Client: An arginine stands where a strand gives way to a helix on my target, an enoyl-CoA hydratase-related protein from Streptomyces antimycoticus.

Target: TAGDHAALIWPLLVGMAKTKYYVLTSEKLTGSEAERIGLVSLSVPREQVLPRALEVASQLGRGSQQALRFTKRALNAWLTNAVPQHELSSALEILDFAGADYAEARQAFREKRPVDFPSARTAGGPAN

Starting minibinder: DDDVRYRVVEFRKGGGRVIVVKLTSSDDDDPDDPIYVVAIENDDDDDAFIFIDLKDDDDEIII

In silico complex, binder last:
């Protein structure tokens, strides 16, 4: 959604082109593809996720905790530059919630029927 | 006495599980600006992913 904080930092992680593609199409990503494009750090088989997360935590725990926290703070400074974009996205999301397309999406979801967005105007459109 | 400890929280979100590993210390279970390792898995995906939390001063985790 336009208000999703993660979508606003995606350009930093994967570039604007992929961000626009995935955000606008809502195409799902596999874990391996997310790692390949740089959206996440690691992709692992799901049965390995807890052991791997604990291994990573252990590696971090053996390092200088102050250096790690200072480094995290410095890296997160890049994310501070997205605050104006987040404010705009939140305002646009509020406007979207008041619109006819959002009302139709909610109604179609409740009635378990295909959506028919007023803005798209599809005659006899297929089920989604 | 090891100064670094781990607090693990698991919960379900939608069709998956979220695992958060928080690094703490023996004399401060809630340090300022803690390090998190976050893992997310979905029930309908054989892959899961891991990242280090990049946001530290809000109730939002960057995913």
């Amino acid at each position: 959604t336009a208000g999703d904080h993660a979508a606003l930092i995606w350009p930093l992680l994967v570039g604007m082109a992929k961000t626009k593609y995935y955000v606008l199409t809502s195409e799902k990503l596999t874990g391996s593809e997310a790692e390949r494009i740089g959206l996440v750090s690691l992709s692992v088989p799901r049965e390995q996720v807890l052991p791997r997360a604990l291994e990573v935590a252990s590696q971090l725990g053996r390092g200088s905790q102050q250096a790690l926290r200072f480094t995290k703070r410095a890296l997160n400074a890049w994310l501070t530059n997205a605050v104006p974009q987040h404010e705009l996205s939140s305002a646009l999301e509020i406007l979207d919630f008041a619109g006819a397309d959002y009302a139709e999406a909610r109604q179609a979801f409740r009635e378990k029927r295909p959506v028919d967005f007023p803005s798209a105007r599809t005659a006899g459109g297929p089920a989604n | 006495d090891d100064d670094v400890r781990y607090r693990v929280v698991e919960f379900r979100k939608g069709g998956g599980r979220v695992i958060v590993v928080k690094l703490t210390s023996s004399d401060d279970d809630d340090p300022d600006d803690p390090i998190y390792v976050v893992a997310i898995e979905n029930d309908d995906d054989d892959d899961a992913f891991i990242f280090i939390d990049l946001k530290d001063d809000d109730d939002e985790i960057i995913i």

Consultant: That is target R46, which meets the backbone of binder N42, D43 and D46. All structures and outcomes here come from a model, so they are plausible but unverified.

Client: Take binder changes E41I/F49D. E41 lies against target R46 and V49, and F49 against target V40.

Consultant: Predicted affinity is about the same, so the start remains the incumbent. Both replacements keep those partners, suggesting neither original side chain is essential.

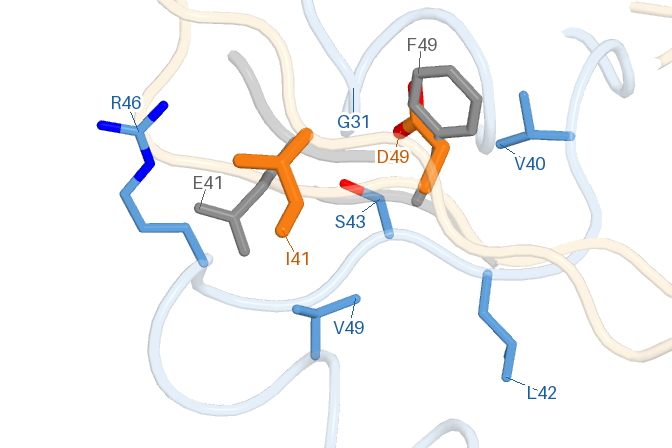
E41I/F49D near target V40, R46 and V49, with old side chains gray, new ones orange and target residues blue. The close-ups each come from a single predicted structure, whose polar contacts are dashed; the discussion ignores those that don't recur across predictions.

Client: N42V/D46E? Both original residues hydrogen-bond through backbone with target R46.

Consultant: Predicted binding is far weaker, with no reliable placement of the binder. Asparagine and aspartate suit turns, so the local backbone may be distorted.

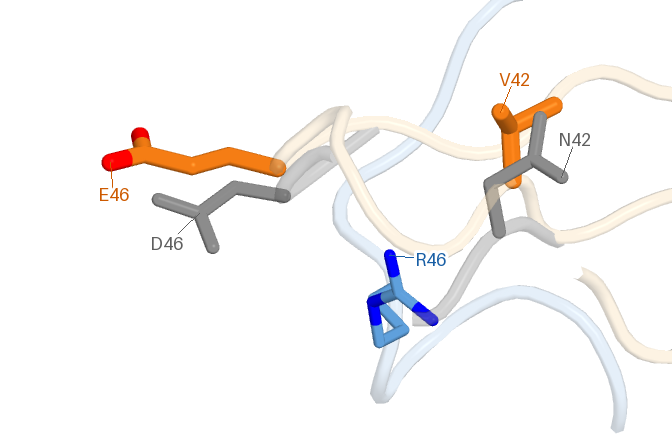
N42V/D46E beside target R46.

Client: D47G/L54S? Binder D47 only grazes the target strand, and binder L54 grazes target N76 and L79.

Consultant: Predicted binding hardly moves, and the incumbent stays. G47 bonds with target S43 and V44, but binder I50 loses its strand pairing, perhaps cancelling the gain.

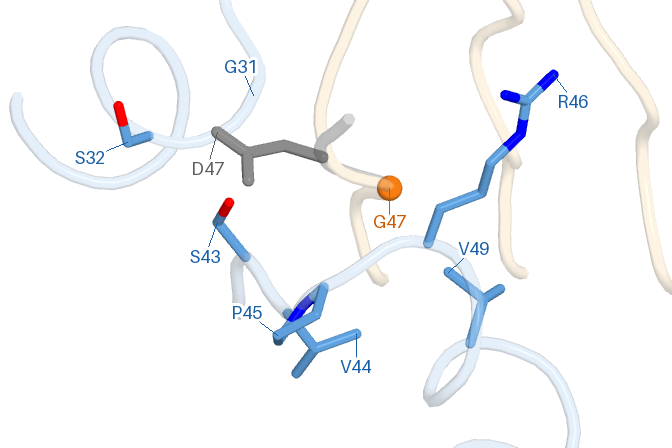
D47G near target S43 and V44.

Client: V21I/K55A? V21 rests on target L54 and A57, while K55 skims target N76.

Consultant: This mutant is predicted to bind better and becomes the incumbent. I21 also reaches target A53, plausibly covering more of the hydrophobic helix face. A55 makes little contact, though its contribution cannot be separated.

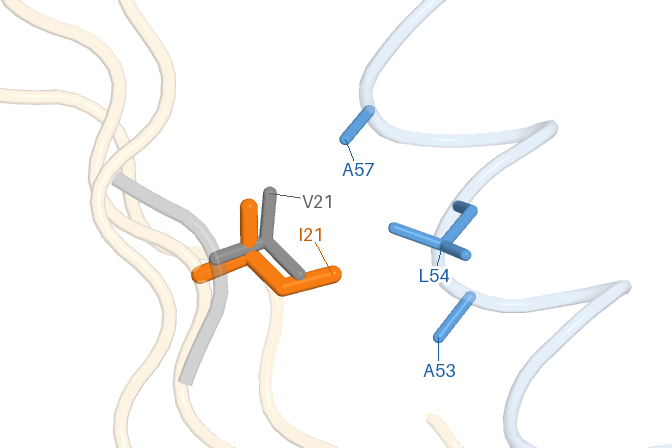
V21I against target A53, L54 and A57.

Client: A48G/F49A? A48 pairs with the backbone of target V44 and touches target V49; F49 covers target G31 and V40.

Consultant: Predicted affinity is higher, so both carry forward. G48 keeps the pairing and adds a bond to target S43, while A49 still meets V40. Less bulk may let the strands settle together.

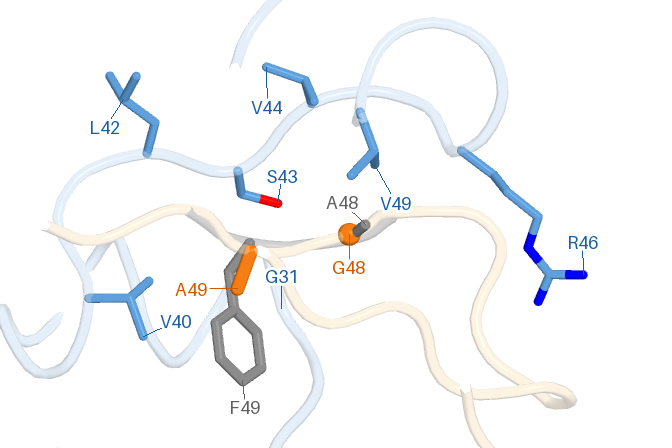
A48G/F49A along target V40, S43 and V44.

Client: I35Y/A39L? I35 nestles against target L68, R69 and K72; A39 brushes target V49 and A53.

Consultant: The pair is predicted to weaken binding sharply, leaving no dependable pose. Either larger side chain could crowd the target helices.

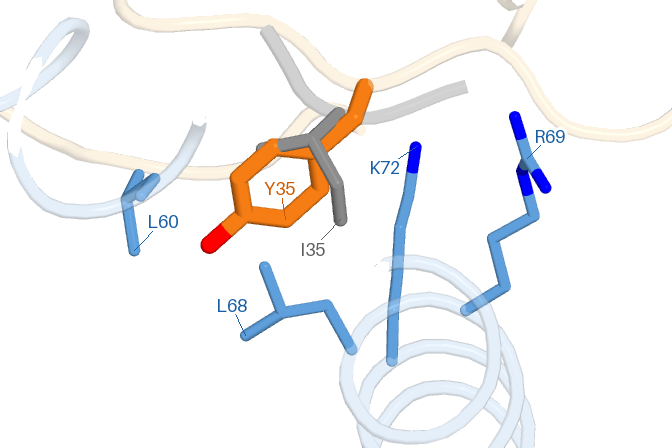
I35Y near target L68, R69 and K72.

Client: Y36E/G48I? Y36 hardly touches target K72, and G48 bonds with target S43 and V44.

Consultant: Predicted affinity is much lower. E36 has no lasting contact. I48 keeps the V44 pairing and presses on target R46 and V49, but loses the S43 bond. Its branched side chain may fit poorly there.

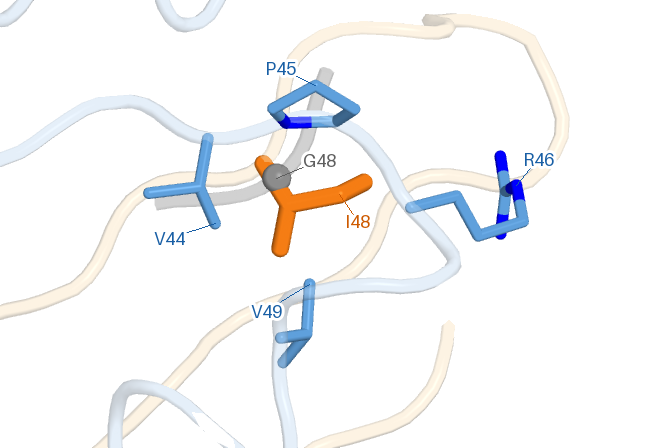
G48I beside target V44, R46 and V49.

Client: E10G/P31K? E10 grazes target L50, and P31 leans on target R69.

Consultant: This is predicted to diminish binding greatly. Neither replacement holds a contact, and binder I35 also leaves R69. Adding glycine to a strand and removing a loop proline could both loosen the binder.

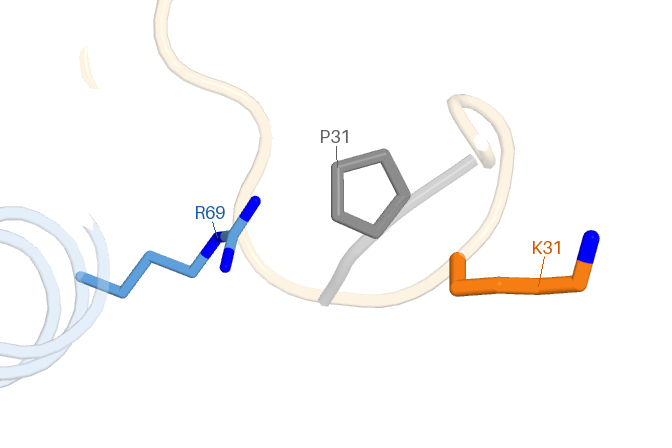
P31K near target R69.

Client: N42K/D45N? Both original residues bond through backbone with target R46, and D45 also engages target T30 and G31.

Consultant: Predicted affinity is essentially level, and the incumbent stands. Both replacements drift from R46, while binder D47 gains bonds to target G31 and S32, possibly compensating.

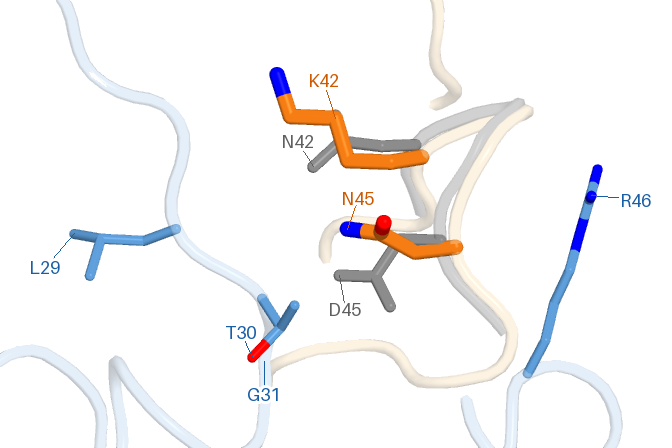
N42K/D45N near target T30, G31 and R46.

Client: E41W/L54S? E41 meets target R46 and V49. Binder L54 now touches target L79 and bonds through its backbone with target N76.

Consultant: Predicted binding is weaker. W41 keeps its partners, but S54 only grazes N76. Serine was tolerated when this leucine made little contact, so it may now remove something useful; tryptophan could also contribute.

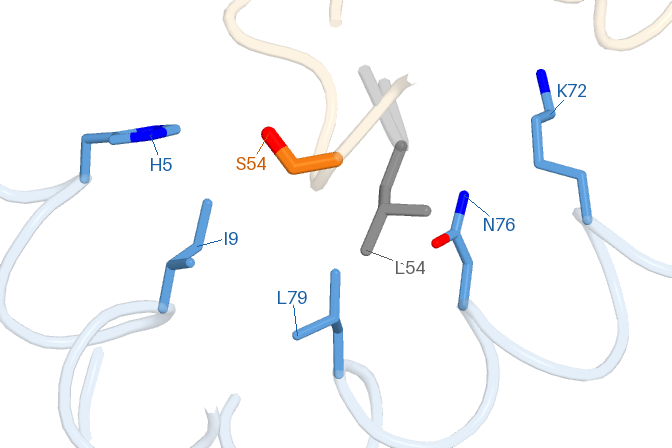
L54S near target N76 and L79.

Client: L23F/D56E? L23 sits on target A57 and L60, and D56 hydrogen-bonds to target N76.

Consultant: This mutant is predicted to bind worse. E56 loses that bond. F23 extends to target G61 as neighboring contacts shift, so the ring may displace more than it adds.

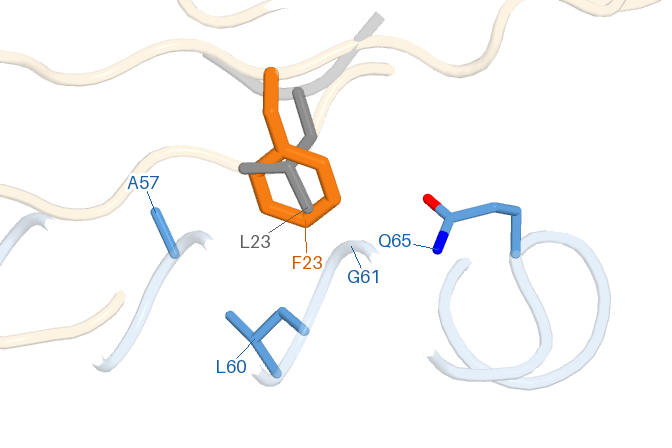
L23F against target A57, L60 and G61.

Client: V4H/I35W? V4 touches target G61 and Q65; I35 touches target L68, R69 and K72.

Consultant: Predicted affinity is lower. H4 makes no stable contact, and W35 lies on target L60 instead. Compact aliphatic side chains seem to fit these spots better.

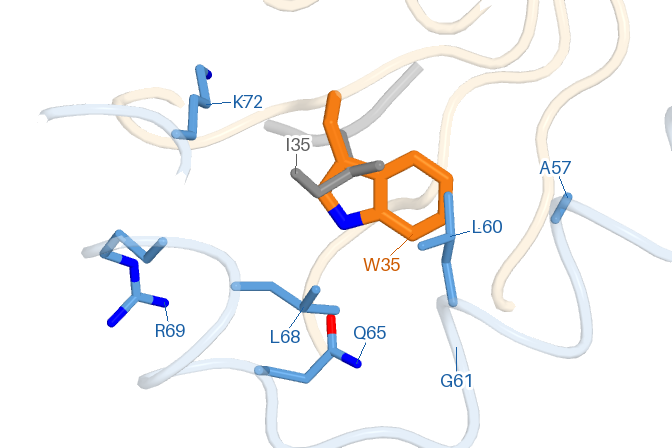
I35W among target L60, L68, R69 and K72.

Client: I19P/P34K? I19 contacts target L50, and the backbone of P34 bonds to target K72.

Consultant: The mutant is predicted to bind far worse, with no trustworthy pose. Proline may break the binder's strand at 19, while losing it at 34 may slacken the loop.

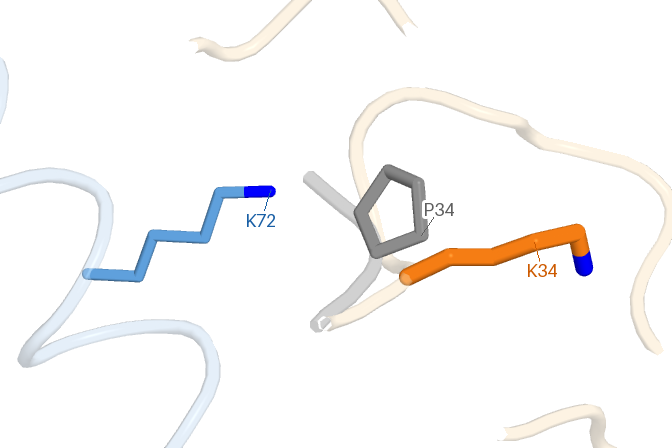
P34K beside target K72.

Client: P34F/E41F? P34 has that bond to target K72, and E41 rests on target R46 and V49.

Consultant: Again predicted binding is much weaker and the pose uncertain. Proline's removal is a shared suspect, though never tested alone.

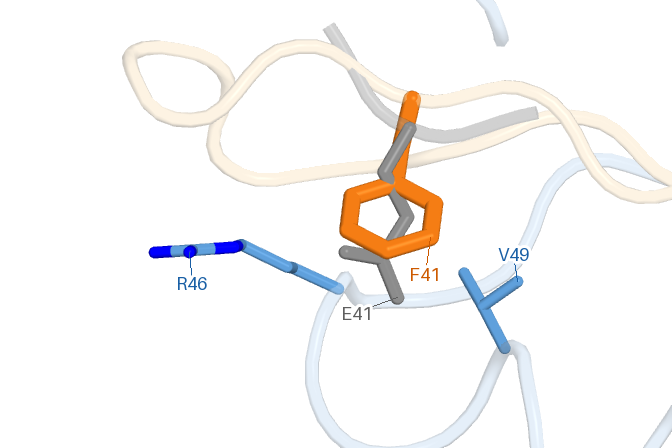
E41F near target R46 and V49.

Client: D33N/D47R? D33 forms a salt bridge with target R73, and D47 lies on target V44.

Consultant: The pair is predicted to boost binding and becomes the incumbent. N33 trades the bridge for contact with target R69. R47 hydrogen-bonds to target S32 and S43 and lies across V44 and P45, probably helped by its long stem and polar tip.

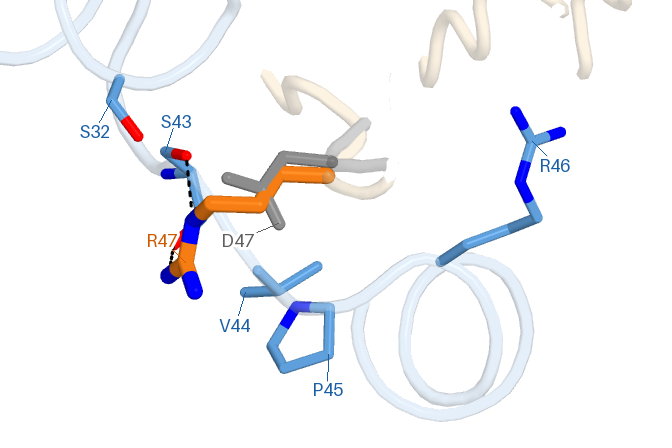
D47R with target S32, S43, V44 and P45.

Client: S25E/R47V? S25 touches target Q65, and R47 makes the contacts just described.

Consultant: This is predicted to weaken binding. E25 gains a salt bridge with target R69, but V47 merely rests on target G31 and S43. The lost hydrogen bonds likely outweigh the new bridge.

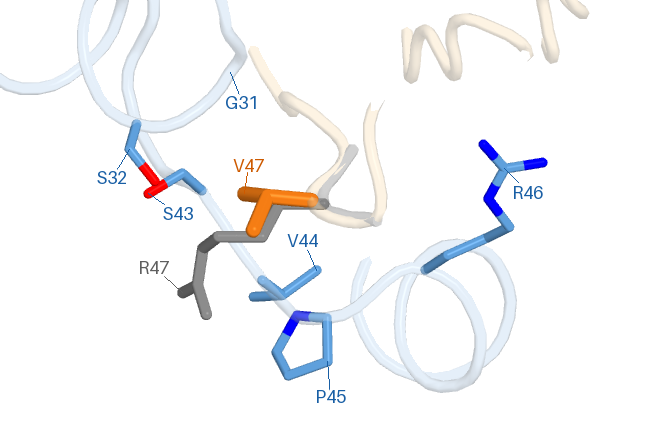
R47V near target G31, S32 and S43.

Client: G48S/L54S? G48 pairs with target V44; binder L54 lies against target K72 and L75 and bonds to N76.

Consultant: Predicted affinity is far lower. S48 keeps the pairing and adds contacts with target S43 and V49, but S54 disengages, and binder D56 loses its salt bridge with K72. That loop's release may explain it.

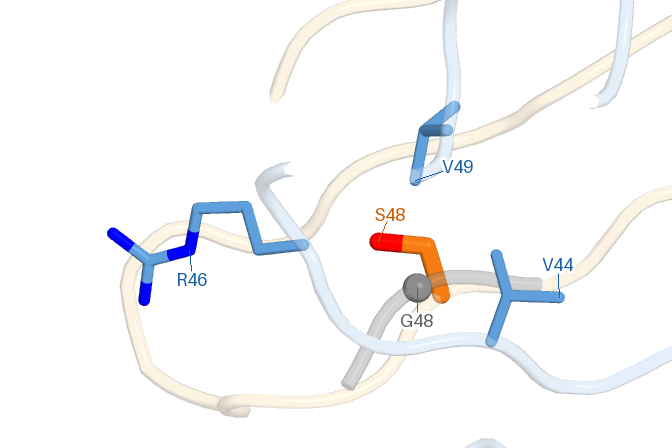
G48S beside target V44, R46 and V49.

Client: I35Q/F51A? I35 contacts target L68, and F51 contacts target V40.

Consultant: Predicted binding is considerably weaker. Both partners remain, and Q35 even bonds to L68's backbone, so contacts explain little. Reduced hydrophobic burial is one possibility.

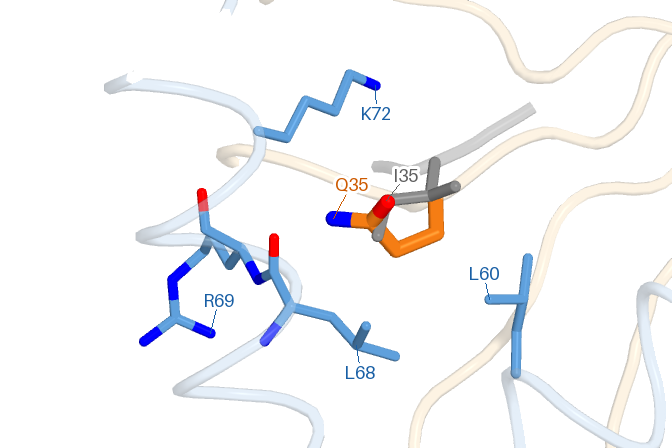
I35Q near target L68.

Client: Which design comes out best?

Consultant: The one carrying V21I/D33N/D47R/A48G/F49A/K55A, which is predicted to bind far better than the start.

Final sequence: DDDVRYRVVEFRKGGGRVIVIKLTSSDDDDPDNPIYVVAIENDDDDRGAIFIDLADDDDEIII

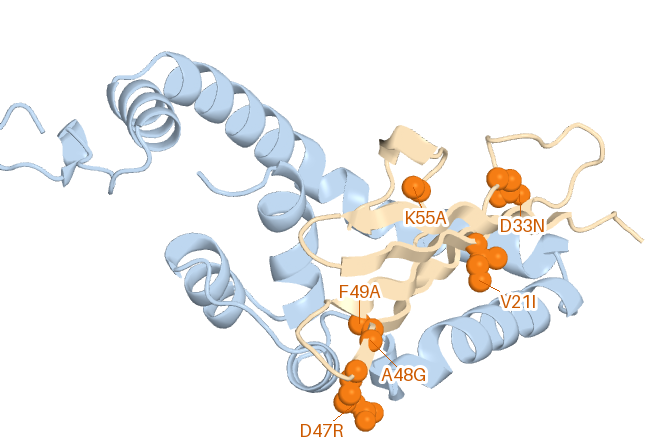
The final complex, target pale blue and binder pale orange, with changed side chains as orange spheres.

Client: What does this target want from a binder?

Consultant: The predictions favor backbone pairing with target S41, L42 and V44 through binder G48 and I50, with small residues at 48 and 49. They favor a long hydrogen-bonding side chain at 47 and a turn that meets target R46.

Across the target helices, they favor aliphatic side chains: binder I19 on L50, I21 and V37 on A53 and A57, L23 on L60, I35 on L68, and L54 on L75. They argue against aromatic or polar replacements at 35, bulk at 48, serine at 54 once that loop engages, and removing the prolines at 31 and 34. Since changes come in pairs, each single-position preference remains an inference.